Side-chain replacements in a minibinder against a MaoC-like domain-containing protein

The target, a MaoC-like domain-containing protein: MPVEFERIQLGERHVSSRITITESHIVTFAGLTGDFNPLHMDEVAARENGYGQRIAHGMLGHAVSTGLRSGIDDWDIVAFLETRRRFVAPILAGDSVRYEAEVLELRPSRSKPFGVVKVSMQLRNQDGVTVQDGEDVFAVAMGGGVA

The starting design, a 78-residue minibinder: SDKAARIFAKMDAETLSNMIKVAKGLQKRLKAKAEKASGKEKEALQKDIDNNQKLIDLMEKAKAEAEKREAKTGKPSN

A model of the two together, with the target as the first chain:
Amino acid sequence: MPVEFERIQLGERHVSSRITITESHIVTFAGLTGDFNPLHMDEVAARENGYGQRIAHGMLGHAVSTGLRSGIDDWDIVAFLETRRRFVAPILAGDSVRYEAEVLELRPSRSKPFGVVKVSMQLRNQDGVTVQDGEDVFAVAMGGGVA
Amino acid sequence: SDKAARIFAKMDAETLSNMIKVAKGLQKRLKAKAEKASGKEKEALQKDIDNNQKLIDLMEKAKAEAEKREAKTGKPSN
Repeated sequence: MPVEFERIQLGERHVSSRITITESHIVTFAGLTGDFNPLHMDEVAARENGYGQRIAHGMLGHAVSTGLRSGIDDWDIVAFLETRRRFVAPILAGDSVRYEAEVLELRPSRSKPFGVVKVSMQLRNQDGVTVQDGEDVFAVAMGGGVA
Repeated sequence: SDKAARIFAKMDAETLSNMIKVAKGLQKRLKAKAEKASGKEKEALQKDIDNNQKLIDLMEKAKAEAEKREAKTGKPSN
């Protein structure tokens, strides 16, 4: 049974599964978005610009993070309302990432059949370096009530 | 290279610190691969290690300069 809004706790923490960001991910995302910047496509250009390897698009890292699995996937999510990210360190081709989240705010509703949950989000690489940070906001179904 | 150095010179100390950590992670991975490799593959990995070290050194220098700038204009200590 999905986790309803009333069961979510302030300060509750979640750690996601991990994924390796591959060259295939980067090429596919470039094709999808039309963003063929040499920093993502050309290893020599990336090194000339101060990176040791091609880097993932910031938006690729963000998009992939939404597919990683954690206890949040058990929530009865009605909608993904808002997301914010700072891109604070590069994700290199071959790096692995996972997110760590903490529930920051819970706002129930008397008139709507859902409450609003805000979480902090930190995407970390295999060396524990935060590469992105930000916040996500979800609408989560409220159980048993009529709004 | 000169381009990388110019790019790093524009960055703040926090950004450079994060980039250095990522670059050092790559360095560890390259060295582990080079240890298991031989011949031409090892030579190529050694070139990558040397190039990455140059970038780390440039970033560390730029970070030191950024720290001096930020101490003068950023968050004065009481």

The site on the target combines a helix end and loop from Arg47 to Gln53, a largely nonpolar stretch from Val88 to Leu92, and a patch that includes Asp95, Gln126, Asp127 and Val129. Three binder helices face it. Every structure and binding outcome here is computed, and none comes from a measurement. Each variant is made from, and compared with, the working design, meaning the best so far, which at first is the starting design.

1. Binder Arg29 forms a salt bridge with target Asp95 and a hydrogen bond to the Gly94 backbone. Does Arg29Glu impair binding? Prediction: Yes, binding is impaired. The variant has no reliable placement on the target, plausibly because a negative charge now faces Asp95. Arg29 stays.

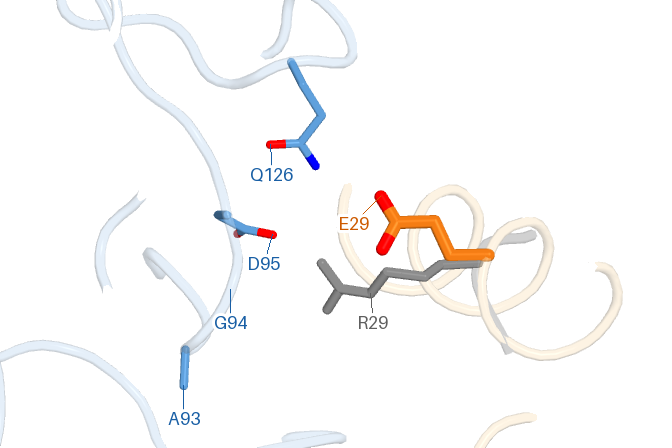
Arg29Glu laid onto the earlier pose near target Gly94 and Asp95, with the old side chain gray, the new one orange and target residues blue. These views use one predicted model apiece and draw its polar contacts as dashes; the text counts only contacts that most of the models share.

2. Binder Ser1 hydrogen-bonds to the backbone of target Glu48, while Arg29 pairs with Asp95. What is the expected effect of Ser1Ala with Arg29Glu? Prediction: Expected to diminish binding. Again no dependable pose emerges. The charge reversal could account for this by itself, so little is learned about Ser1.

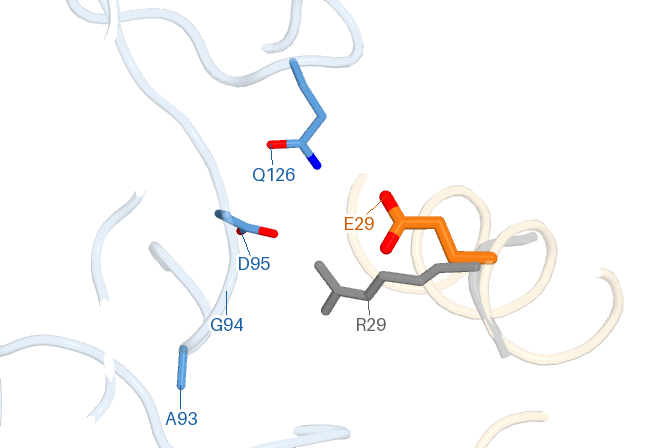
Arg29Glu in this variant, laid onto the earlier pose beside target Gly94, Asp95 and Gln126.

3. Binder Val22 rests against target Pro90 and Leu92. Is Val22Phe affinity-enhancing, affinity-reducing or neutral? Prediction: Affinity-reducing. The binder's position becomes uncertain. A phenyl ring is probably too bulky for a spot where valine lets helix 2 lie close to the target.

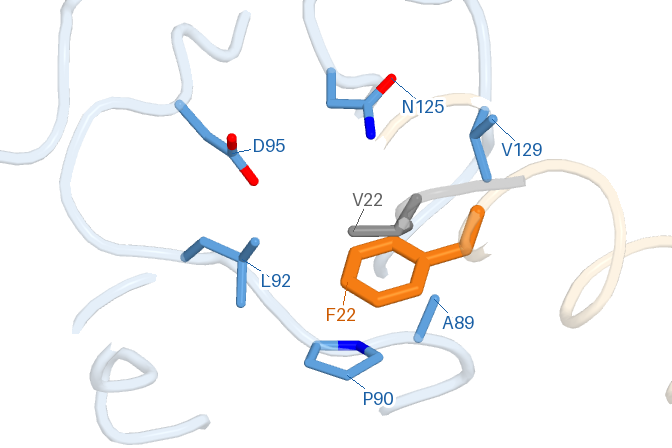
Val22Phe with target Pro90, Leu92 and Val129.

4. Binder Leu26 lies against target Gly52 and Leu92. Does Leu26Lys impair binding? Prediction: No, it improves binding greatly. Lys26 keeps the contact with Leu92 and adds a hydrogen bond to target Gln53. Lysine likely suits this mixed surface because its carbon chain covers the nonpolar part while its amino group reaches a polar partner. This variant becomes the working design.

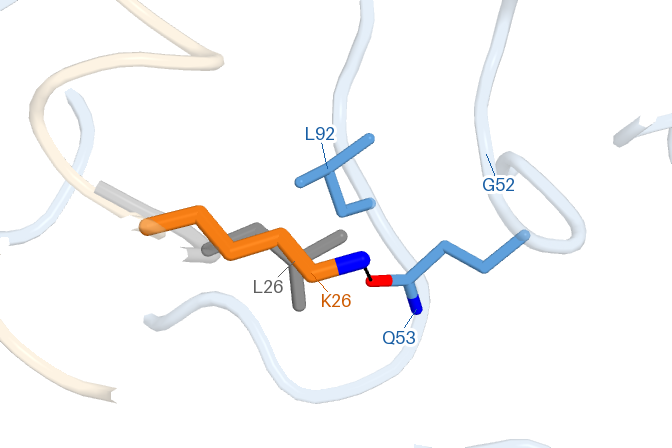
Leu26Lys with target Gly52, Gln53 and Leu92.

5. Binder Lys3, Ile7 and Lys21 now touch target Glu48, Asn49 and Val129, respectively. What should Lys3Glu, Ile7Phe and Lys21Asn together do to binding? Prediction: Expected to diminish it. Glu3 only grazes target Glu48 and Asn49, Phe7 meets target Asn49 and Tyr51, and Asn21 stays on Val129, joined by binder Val22. An acid near Glu48 may be unfavorable, but the replacements cannot be judged separately.

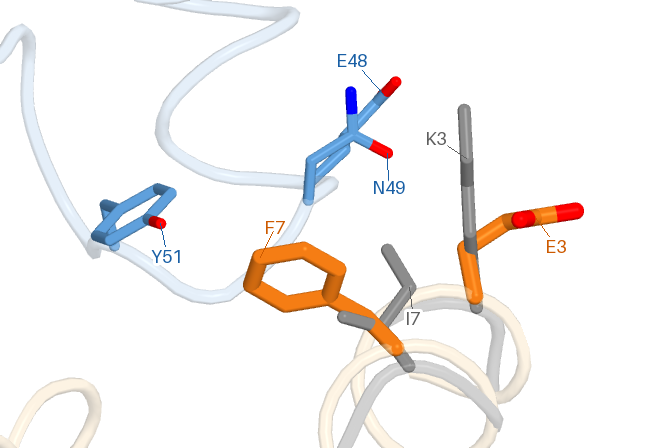
Ile7Phe and Lys3Glu with target Glu48, Asn49 and Tyr51.

6. Binder Ala4 shares a backbone hydrogen bond with target Glu48, while binder Asp48 and Glu65 have no lasting target contact. How does the Ala4Leu, Asp48Glu and Glu65Lys variant classify for affinity? Prediction: About neutral. Leu4 merely brushes target Arg47 through Gly50, the other two positions remain unengaged, and binder Lys3 leaves target Glu48. The larger side chain seems to find little to grip, and the variant is set aside.

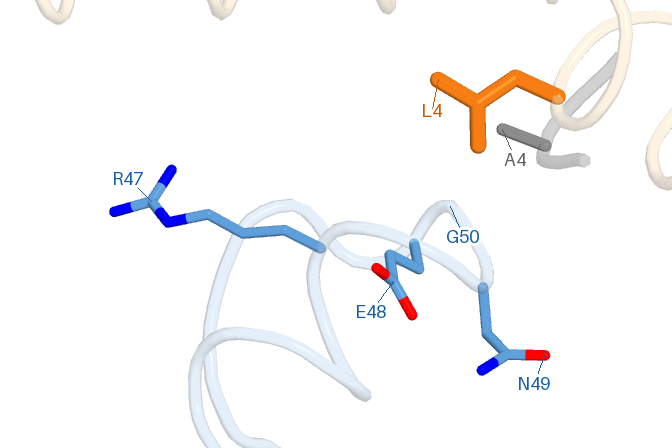
Ala4Leu with target Arg47 through Gly50.

7. Binder Leu55 sits against target Gly50, and Glu65 has no steady target partner. Do Leu55Phe and Glu65Lys impair binding? Prediction: Yes, severely. Phe55 touches target Asn49 and Gly50, and Val22 gains target Val129, but binder Lys3, Ala4 and Ile7 lose their hold on Glu48 and Asn49. The ring may crowd helix 1 away. It is the likelier cause, since Glu65Lys also appears in the neutral variant 6.

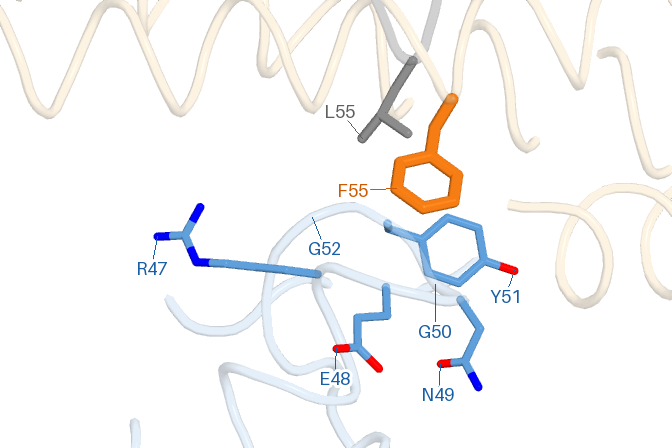
Leu55Phe with target Arg47 through Gly52.

8. Binder Phe8 lies on target Gly50. What is the expected effect of Phe8Tyr? Prediction: Expected to leave binding about the same. Tyr8 keeps that contact and hydrogen-bonds to the Gly50 backbone, while binder Ala4 loses its backbone bond to target Glu48. The gain and loss may cancel, and the working design is unchanged.

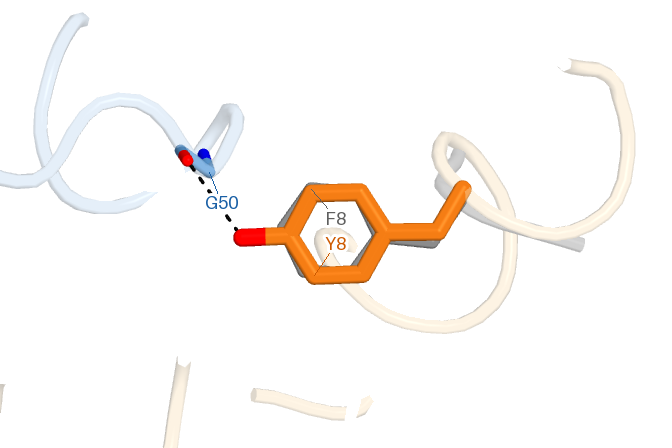
Phe8Tyr with target Gly50.

9. Binder Gly25 skims target Asp127, Asn52 makes no steady contact, and Leu55 touches target Gly50. Are Gly25Ser, Asn52Tyr and Leu55Met together affinity-enhancing, affinity-reducing or neutral? Prediction: Strongly affinity-reducing. No trustworthy pose remains. Added bulk near the target's loops could be responsible, but there are no contacts to show which replacement matters.

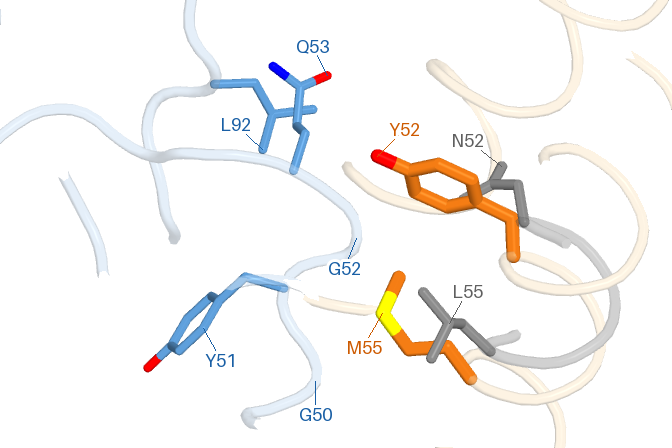
Leu55Met and Asn52Tyr with target Gly50 through Gln53 and Leu92.

10. Binder Lys26 hydrogen-bonds to target Gln53 and leans on Leu92. Does Lys26Phe impair binding? Prediction: Yes, binding is impaired. Phe26 touches target Gly52, Gln53 and Leu92 without the hydrogen bond. Binder Lys3 and Ala4 also lose their contacts with target Glu48, and Arg29 its contact with Gln126. As leucine and phenylalanine both trail lysine, nonpolar contact alone seems to serve this position less well.

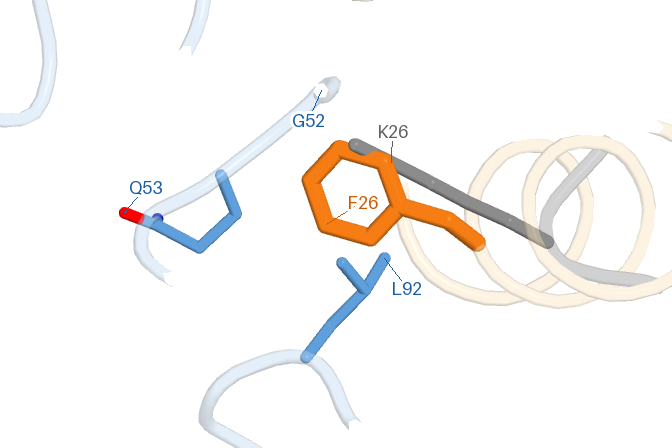
Lys26Phe with target Gly52, Gln53 and Leu92.

11. Binder Phe8 covers target Gly50, and Val22 meets target Pro90 and Leu92. What should Phe8Asp with Val22Ser do to binding? Prediction: Expected to diminish it sharply. The binder can no longer be placed with confidence. Both replacements trade nonpolar side chains for smaller polar ones, probably giving up surface that the interface buries.

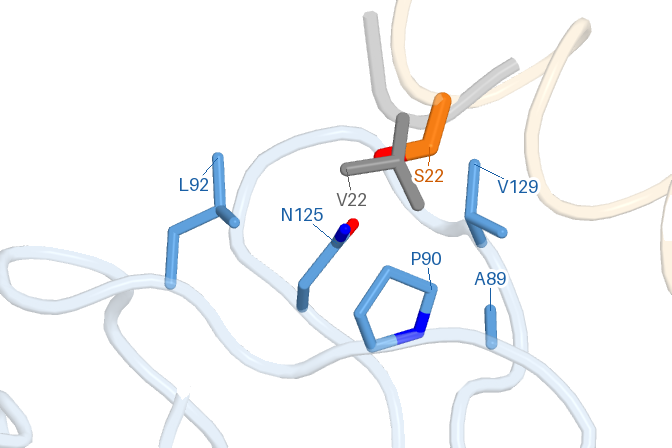
Val22Ser with target Pro90, Leu92 and Val129.

12. Binder Lys3 touches target Glu48, Phe8 touches Gly50, and Val22 touches Pro90 and Leu92. How does the Lys3Tyr, Phe8Asn and Val22Ile variant classify? Prediction: Strongly affinity-reducing. Its pose is unresolved. Losing the ring at position 8, as in variant 11, is a plausible cause, though even isoleucine might crowd position 22.

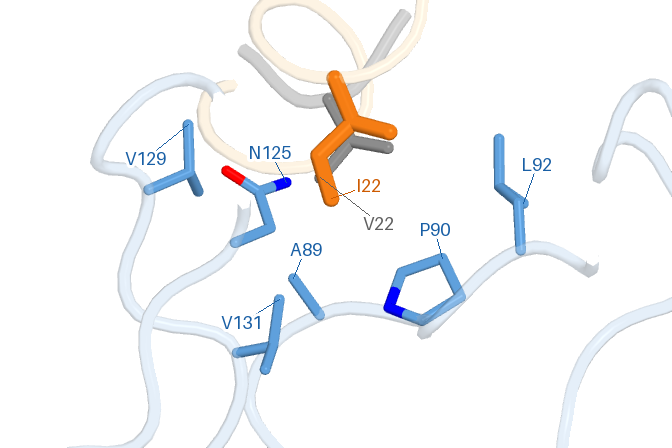
Val22Ile with target Pro90, Leu92, Val129 and Val131.

13. Binder Lys3 and Ala4 engage target Glu48, and Gly25 just reaches target Asp127. Do Lys3His, Ala4Leu and Gly25Tyr impair binding? Prediction: Yes, severely. No convincing bound arrangement is found. Ala4Leu is tolerated in variant 6, so a large ring in place of glycine is a likelier cause, although Lys3His cannot be excluded.

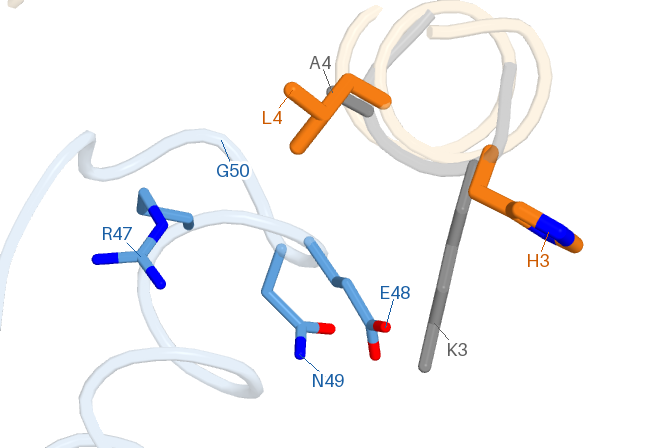
Ala4Leu and Lys3His laid onto the earlier pose beside target Arg47 through Gly50.

14. Binder Lys3 touches target Glu48, Asn18 hydrogen-bonds to the Val88 backbone, and Arg29 now forms salt bridges with Asp95 and Asp127 while resting on Gln126. What is the expected effect of Lys3Asn, Asn18Met and Arg29Ser? Prediction: Expected to diminish binding greatly. The variant has no reliable pose. Methionine lacks asparagine's amide and serine lacks arginine's charge, so helix 2 probably loses its polar anchors at both positions.

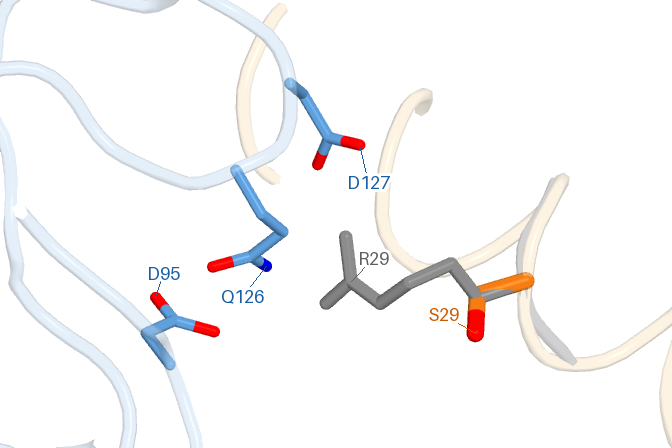
Arg29Ser laid onto the earlier pose beside target Asp95, Gln126 and Asp127.

15. Binder Phe8 rests on target Gly50, and Ile20 has no lasting target contact. Is Phe8Tyr with Ile20Leu affinity-enhancing, affinity-reducing or neutral? Prediction: Affinity-enhancing. Tyr8 again covers Gly50 and hydrogen-bonds to its backbone, while Leu20 stays unengaged. Since Phe8Tyr alone is about neutral, Ile20Leu appears to make the difference, by itself or with Tyr8, perhaps through the binder's internal packing. Both replacements enter the working design.

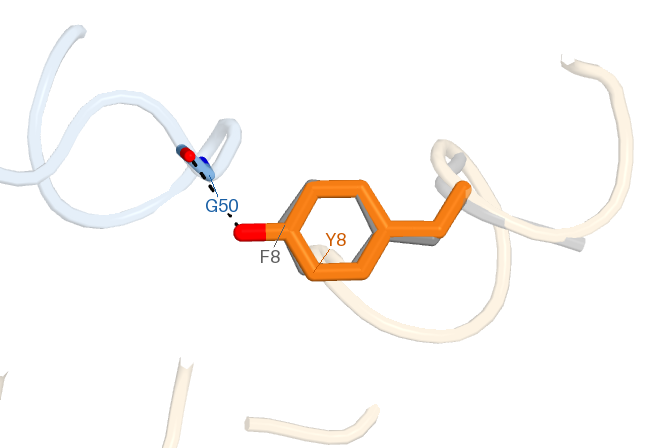
Phe8Tyr in this variant, beside target Gly50.

16. Binder Ala4 now only grazes target Glu48 and Gly50, while binder Glu43 and Asn51 make no steady target contact. Do Ala4Leu, Glu43Lys and Asn51Tyr impair binding? Prediction: No, they improve binding. The binder's new Tyr51 lies against target Arg47, and Asn18 gains contact with target Ala89. Leu4 touches only lightly, and Lys43 finds no partner. A ring against arginine is a plausible source of the gain, though it is not tested alone. All three are carried forward.

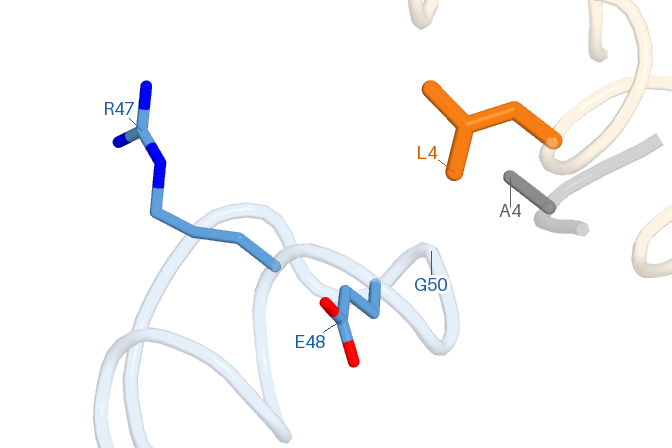
Ala4Leu with target Arg47, Glu48 and Gly50.

17. Binder Lys21 lies on target Val129, and Gly25 skims Asp127. What should Lys21Leu with Gly25Lys do to binding? Prediction: Expected to diminish it. Leu21 keeps the Val129 contact, Lys25 presses on Asp127, and binder Arg29 shifts its packing from target Gln126 to Asp127. A long side chain at 25 may disturb Arg29 despite its suitable charge, but the contacts do not settle the cause.

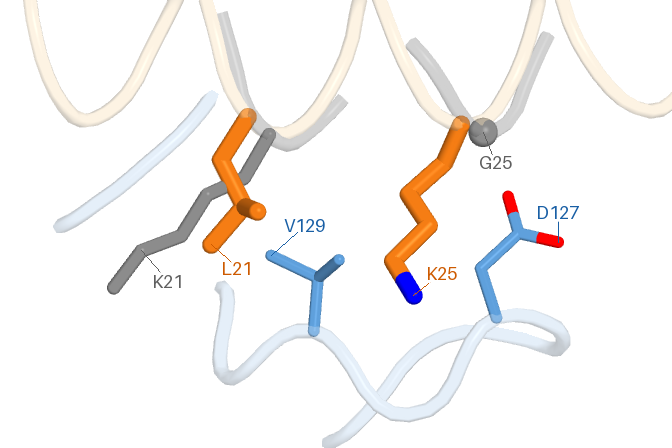
Gly25Lys and Lys21Leu with target Asp127 and Val129.

18. Binder Lys21 touches target Val129, and Arg29 pairs with Asp95 and Asp127 alongside Gln126. How does Lys21Phe with Arg29Gln classify? Prediction: Strongly affinity-reducing. Phe21 still meets Val129 and binder Leu4 settles on target Glu48, but Gln29 only brushes Gln126. The lost salt bridges are the likely cause, in keeping with the other replacements of Arg29.

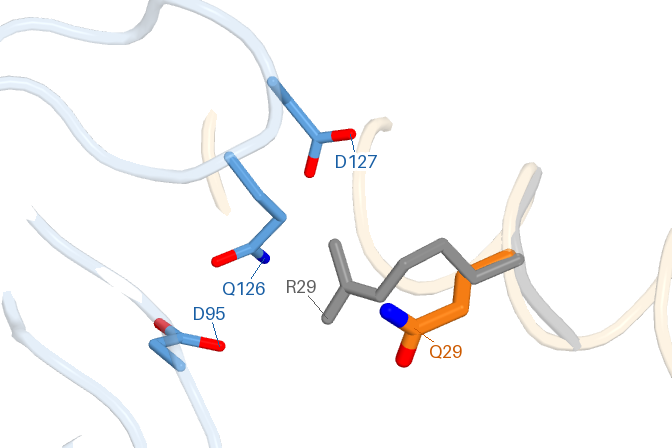
Arg29Gln with target Asp95, Gln126 and Asp127.

19. Binder Ile7 rests on target Asn49, and binder Tyr51 on target Arg47. Do Ile7His and Tyr51Gln impair binding? Prediction: Yes, binding is impaired. His7 stays on Asn49 and adds a hydrogen bond to its backbone, and Leu4 gains target Glu48, but Gln51 no longer holds Arg47. The lost ring contact may outweigh these gains, although histidine could carry its own cost.

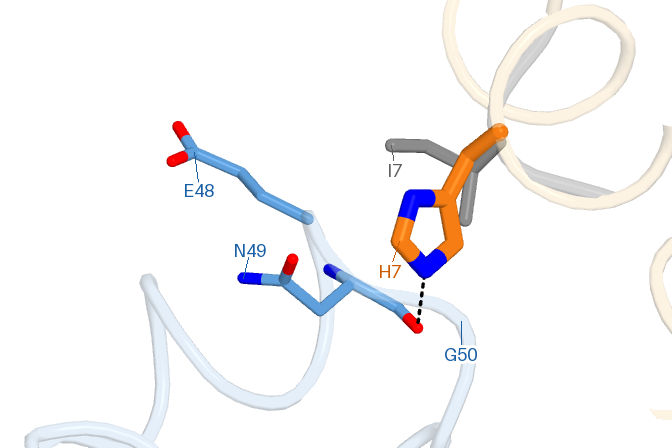
Ile7His with target Glu48, Asn49 and Gly50.

The best design overall is variant 16, which carries Ala4Leu, Phe8Tyr, Ile20Leu, Leu26Lys, Glu43Lys and Asn51Tyr. It is predicted to bind far better than the starting design, and its interface is modelled with confidence.

Its sequence: SDKLARIYAKMDAETLSNMLKVAKGKQKRLKAKAEKASGKEKKALQKDIDYNQKLIDLMEKAKAEAEKREAKTGKPSN

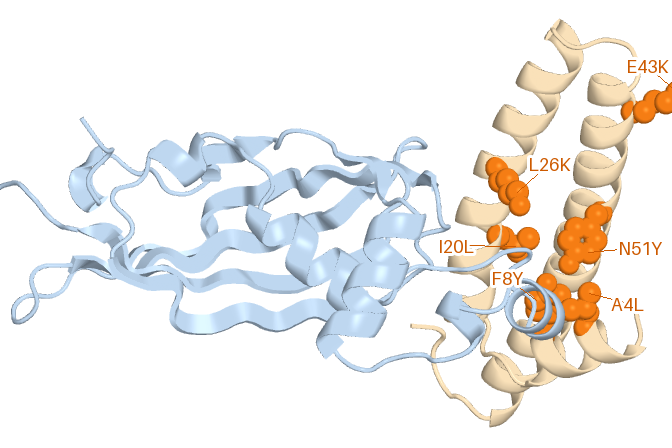
The whole final complex, with the target pale blue, the binder pale orange and the side chains that differ from the start as orange spheres.

What does this target want from a binder? The predictions favor an interface centered on binder helix 2. Lysine at 26, the clearest single gain, lies on target Leu92 and hydrogen-bonds to Gln53. Arginine at 29 pairs with target Asp95 and Asp127, and every variant lacking it fares worse. A compact valine at 22 fits target Pro90 and Leu92, while Asn18 bonds to the target's Val88 backbone and Lys21 lies along Val129.

On the other helices, the predictions favor an aromatic ring at 8 and leucine at 55 against target Gly50, isoleucine at 7 on target Asn49, and tyrosine at 51 on target Arg47. These preferences rest mostly on combined replacements and are less certain. Leu20, alongside Tyr8, suggests that positions away from the target can matter too.

The predictions argue against removing or reversing the charge at 29, a purely nonpolar side chain at 26, and a bulky ring at 22. More tentatively, they disfavor small polar residues at 8, a ring at 55, and anything larger than glycine at 25.